A tyrosine on one helix of the target, a STAS domain-containing protein from Flavobacteriaceae, offers an aromatic ring for packing and a hydroxyl for hydrogen bonding. Nearby runs a strand edge, with which a 72-residue minibinder pairs. The structures and binding effects described here, however plausible, are computed rather than measured.

Target sequence: MALQISEKKGIFYLKGKINCTTVKSFITYFEHYISQNKKTVINLDKIKEIDSDGLKAIKKLRALAIKNQKIFSTIGNGAKDIFNRLNPAS

Starting binder: PEDEDLDFTEAEAVAIAKRQLREGRGTIVYVKKYEIYVITWPWKPGFIAIILISKDANGEPVALLVVAPANN

Initially, binder Leu65 and Val67 pair backbone to backbone with the target strand at Ile5 and Glu7. Binder Leu52 and Val66 rest against the target's tyrosine, Tyr29, while the binder's opening loop meets target Met1, Gln4 and Lys15.

## Trial 1: E4L and S54W

The binder is altered by E4L and S54W, and its predicted grip is thereby greatly loosened. Loop residue Glu4 has no steady partner, whereas Ser54, on the binder's third strand, hydrogen-bonds to target Ser25. The variant cannot be placed reliably. An indole may be too bulky against the target helix, but neither replacement is tested alone.

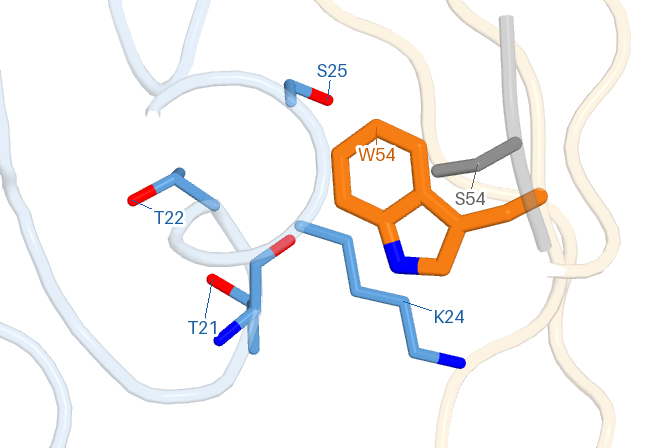
S54W beside target Thr21, Thr22, Lys24 and Ser25, with the old side chain gray, the new one orange and target residues blue. Here and below, any dashes link polar atoms that lie close in one sampled model; the discussion ignores those that don't recur across predictions.

## Trial 2: L6F

Were the binder to take on L6F, the expected result would be essentially no change in binding. This loop position keeps its backbone hydrogen bond to target Gln4, and the ring adds packing against Gln4 and Ser6. Binder Asn72 meanwhile releases target Glu7, perhaps offsetting the gain. The starting design stands.

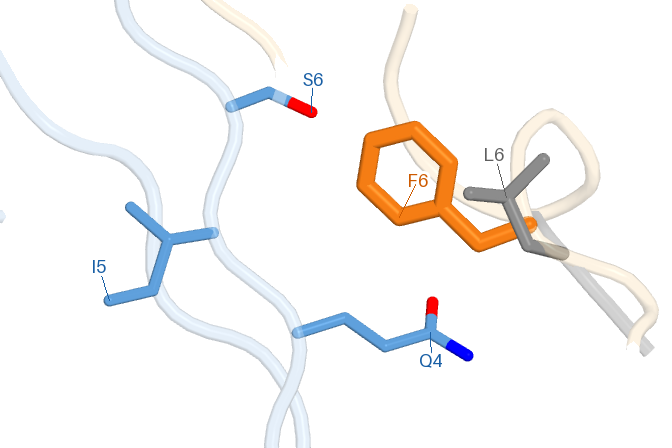
L6F beside target Gln4, Ile5 and Ser6.

## Trial 3: D5N and A13I

The variant assessed here carries D5N and A13I, and its computed binding is on par with that of the starting design. Neutral Asn5 gives up the salt bridge to target Lys15, while helix position 13 shifts its packing from target Met1 to Gln4. The binder's loop forms different backbone hydrogen bonds, to Gln4 and Lys15, which may compensate. Neither replacement is kept.

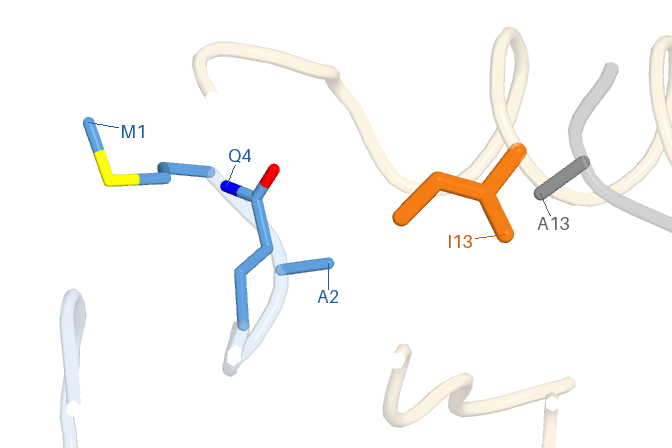
A13I near target Met1, Ala2 and Gln4.

## Trial 4: V67T

With V67T, the binder is predicted to grip the target better. Threonine, branched like valine and similarly suited to a strand, preserves the pairing with target Ile5 and Glu7. It adds a hydrogen bond to target Ser6, a plausible source of the gain, although binder Asn72 loses its hold on Glu7. V67T is carried forward.

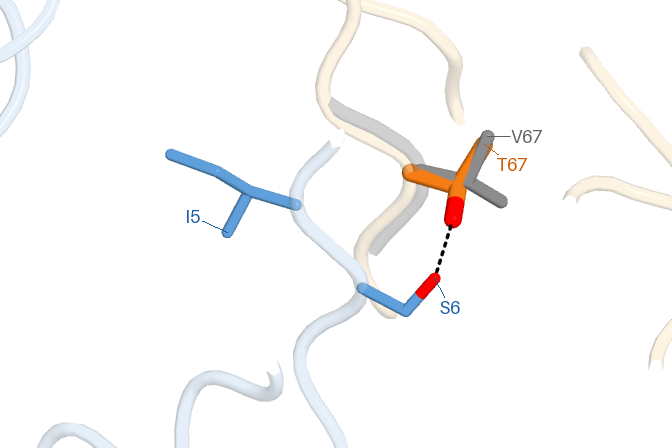
V67T beside target Ile5 and Ser6.

## Trial 5: E10D and P69T

Modelled binding after E10D and P69T is far worse than that of the best design so far. Beforehand, Glu10 in the binder's helix lies against target Met1, and Pro69 in its fourth strand against target Glu7. Afterward there is no trustworthy pose, so contacts cannot apportion the loss. The pair is dropped.

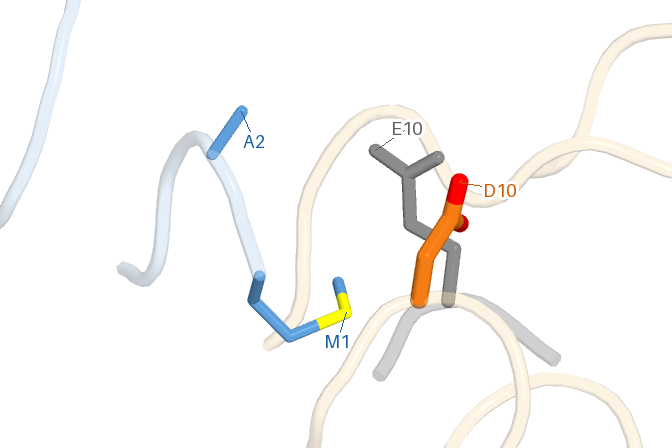
E10D near target Met1 and Ala2, with the variant laid onto the earlier design's pose.

## Trial 6: L64M and A68R

The binder's fourth strand is altered by L64M and A68R, and the predicted grip is thereby tightened. Flexible Met64 keeps leucine's contacts with target Leu3, Ile5 and Ser25 and also reaches Phe26. Where Ala68 simply rests on target Glu7, arginine forms a salt bridge, hydrogen-bonds to Tyr29 and lies against Tyr33. Either or both may outweigh the hydrogen bonds lost by binder Ser54 and Thr67. Both are kept.

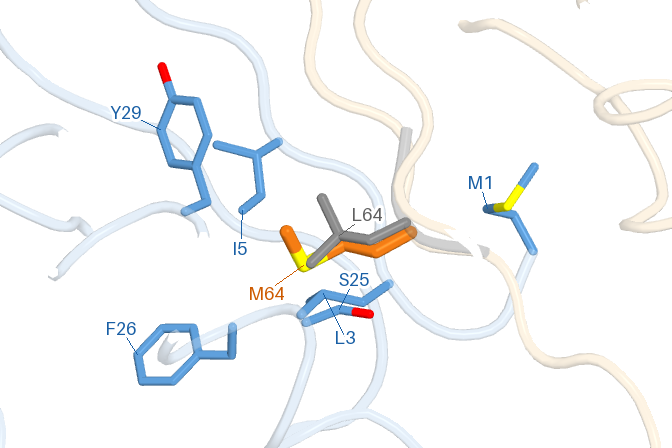
L64M among target Leu3, Ile5, Ser25, Phe26 and Tyr29.

## Trial 7: F8H

Were the binder to take on F8H, the result would be a large predicted loss of binding. Loop residue Phe8 only grazes target Met1, yet the histidine variant finds no dependable placement. So faint a contact does not explain the loss. Phe8 stays.

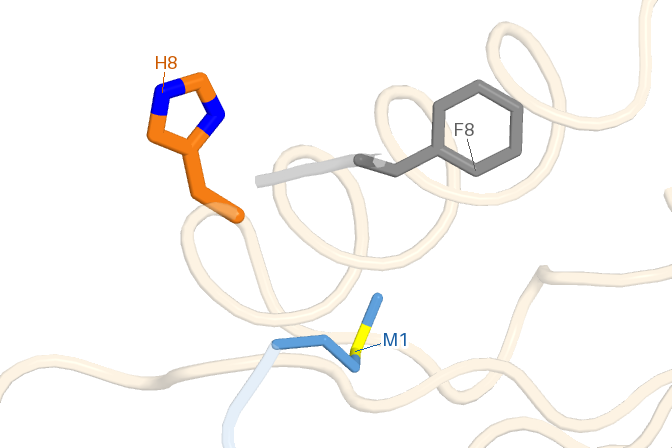
F8H near target Met1, with the variant laid onto the earlier design's pose.

## Trial 8: R68N

It is the R68N variant that is assessed here, and its computed binding is weaker than that of the best design so far. Asparagine retains the hydrogen bond to target Tyr29 but loses the Glu7 salt bridge and the Tyr33 packing. Arginine's charge and reach therefore appear to matter, and it is retained.

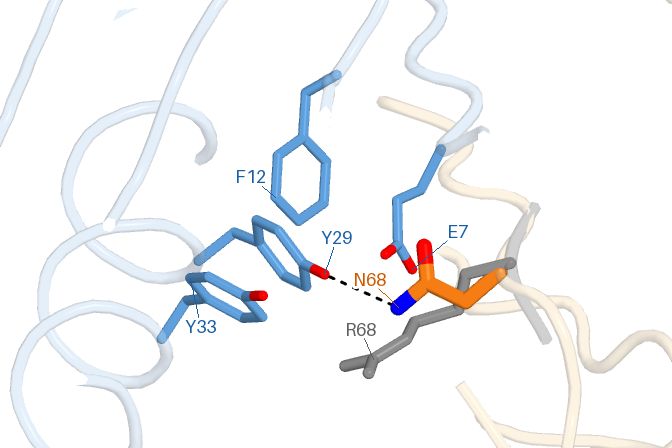
R68N among target Glu7, Phe12, Tyr29 and Tyr33.

## Trial 9: T9W

With T9W, the binder is expected to grip about the same. Threonine in the opening loop scarcely meets target Met1, whereas tryptophan settles against it. Covering a potentially mobile chain end may be worth little, and the replacement is not kept.

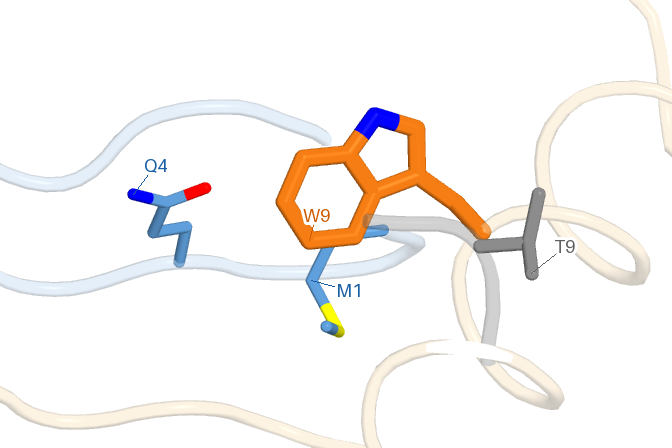
T9W near target Met1 and Gln4.

## Trial 10: P1E

Predicted binding after P1E is on par with that of the best design so far. The binder's terminal proline brushes target Lys8, and glutamate finds no lasting partner despite its complementary charge. The position seems peripheral, and Pro1 remains.

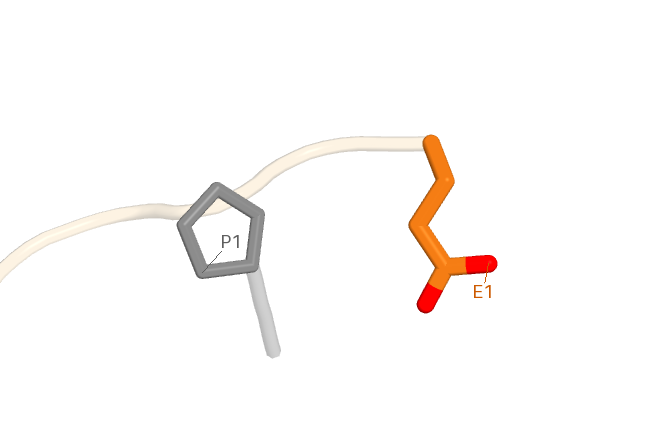
P1E, with the old binder laid onto the new pose and no target residue close enough to draw.

## Trial 11: L6R

The binder is altered by L6R, and its modelled grip is thereby tightened. Leu6 by now hardly reaches target Gln4, whereas Arg6 makes a backbone hydrogen bond to it. Binder Asp5 gains a backbone hydrogen bond to target Lys15, and binder Asp7 forms a salt bridge to that lysine and meets Met1. Arginine may thus help indirectly, by organizing this acidic loop. It is carried forward.

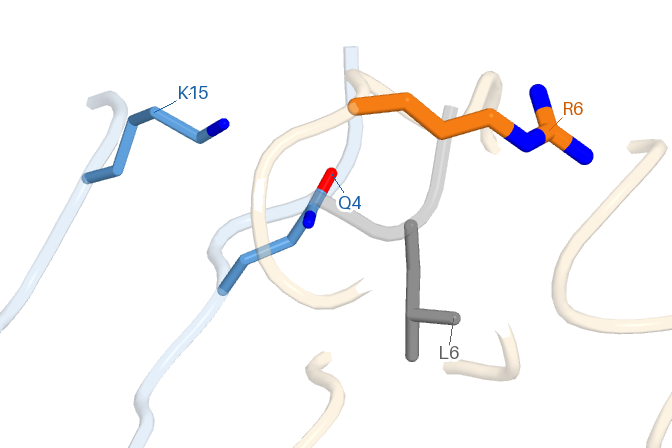
L6R near target Gln4 and Lys15.

## Trial 12: F8Y and V31S

Were the binder to take on F8Y and V31S, little change in binding would be expected. Tyrosine preserves what Phe8 now provides: backbone hydrogen bonds with target Ala2 and Gln4, and packing against Gln4. On the binder's first strand, the smaller Ser31 nearly withdraws from target Thr28, while binder Leu65 gains contact with Gln4. These effects may balance, and neither replacement is kept.

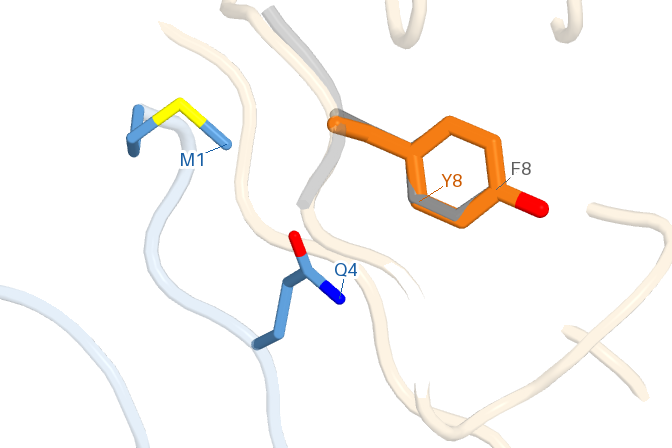
F8Y beside target Met1 and Gln4.

## Trial 13: F8H

The F8H variant is assessed again, now alongside Arg6, and its predicted binding is far weaker than that of the best design so far. Phe8 engages target Ala2 and Gln4, but histidine yields no credible bound arrangement. Since tyrosine appears tolerated, the loop may need a larger, less polar ring than imidazole. Phe8 stays.

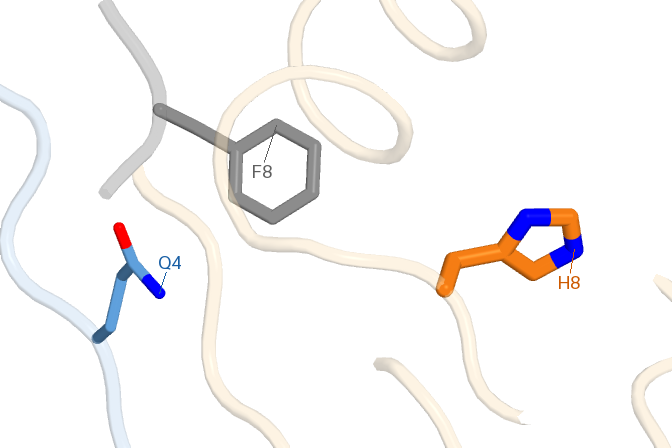
F8H beside target Gln4, with the variant laid onto the earlier design's pose.

## Trial 14: P69H

With P69H, the binder grips better in the prediction. Proline merely leans on target Glu7, whereas histidine adds backbone and side-chain hydrogen bonds to it, probably because it has the donors proline lacks. Elsewhere, binder Asp5 forms a salt bridge to target Lys8, while binder Phe8 loses its Ala2 bond and Gln4 packing. His69 is kept.

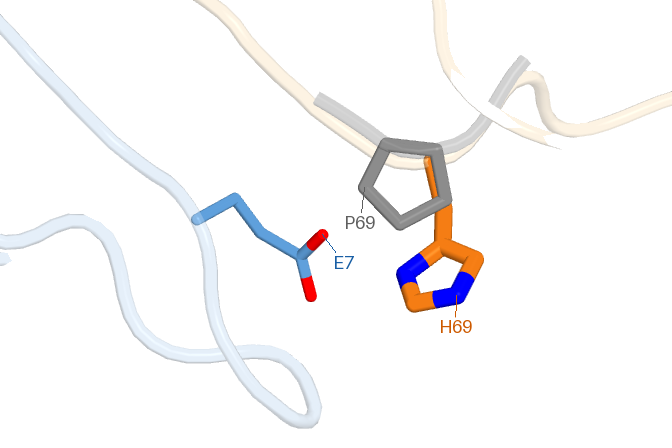
P69H beside target Glu7.

## Trial 15: E10D and I36V

Computed binding after E10D and I36V is better than that of the best design so far. The shorter Asp10 largely retreats from target Met1. Val36, on the second strand, stays against target Lys24 and trades Ser25 for Thr28. Binder Phe8 recovers its lost contacts, and binder Lys33 gains a salt bridge to target Glu31 as Asp5 loses its bridge to Lys8.

The binder may be seated more comfortably, though neither replacement can be credited alone. Both are kept. Aspartate's acceptability here suggests that the loss in trial 5 reflects P69T or the different background.

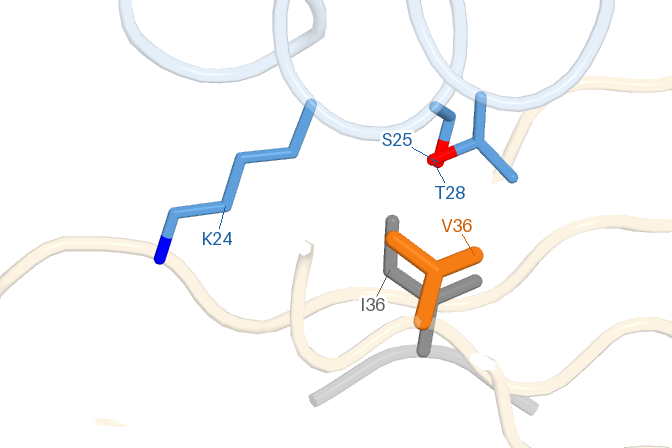
I36V beside target Lys24, Ser25 and Thr28.

## Trial 16: R6L and T9V

The binder is altered by R6L and T9V, and its predicted grip is thereby greatly loosened. Leu6 keeps the backbone bond to target Gln4, but Val9 has only a trace of threonine's contact with Met1. Binder Asp5 loses its backbone bond to target Lys15, and binder Phe8 its Ala2 bond and Gln4 packing. This fits an organizing role for Arg6, although T9V may contribute. Both replacements are dropped.

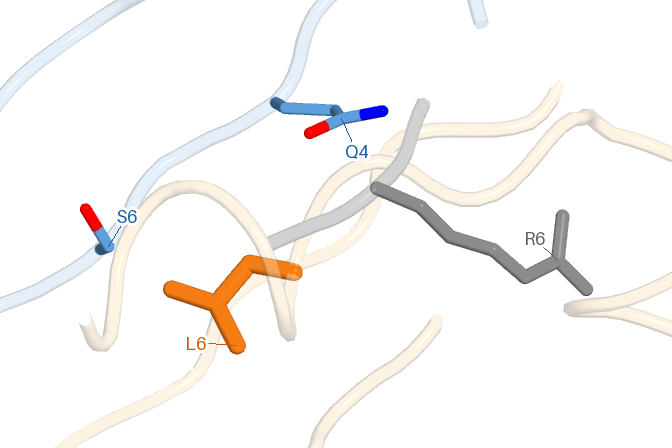
R6L near target Gln4 and Ser6, with the old binder laid onto the new pose.

## What the target favors

The best design overall comes from trial 15. It carries L6R, E10D, I36V, L64M, V67T, A68R and P69H, has a confidently modelled interface, and is predicted to bind far better than the start.

Final binder: PEDEDRDFTDAEAVAIAKRQLREGRGTIVYVKKYEVYVITWPWKPGFIAIILISKDANGEPVAMLVTRHANN

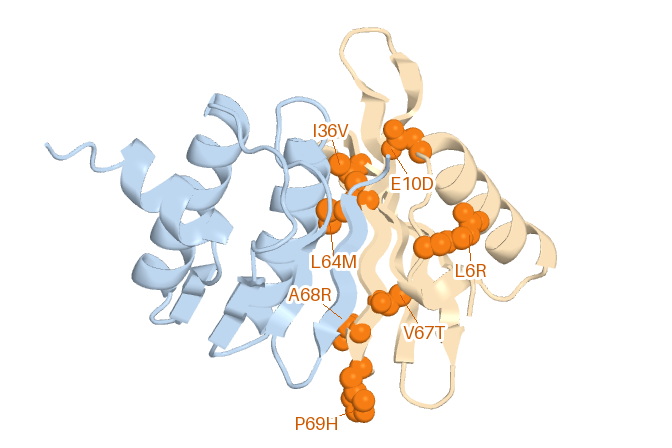
The final complex, with the target pale blue, the binder pale orange and side chains that differ from the start as orange spheres.

The predictions favor a binder strand, positions 63 to 69, that pairs with target Leu3, Ile5 and Glu7. Along it they favor hydrophobic side chains at 64 and 66 against Tyr29, threonine at 67, a long cation at 68 near Glu7, and a hydrogen-bond donor at 69. Aliphatic binder residues at 31, 36, 50 and 52 cover the target helix, with binder Lys33 and Tyr34 supplying polar partners for target Glu31.

In the opening loop, the preferred arrangement has arginine at 6, an acid at 7 facing target Lys15, and phenylalanine or possibly tyrosine at 8. Added aromatic bulk at 6 or 9 brings no predicted benefit. The predictions disfavor histidine at 8 and a short, neutral asparagine at 68. Less certainly, because each is tested only in a pair, they also argue against tryptophan at 54, threonine at 69 and valine at 9.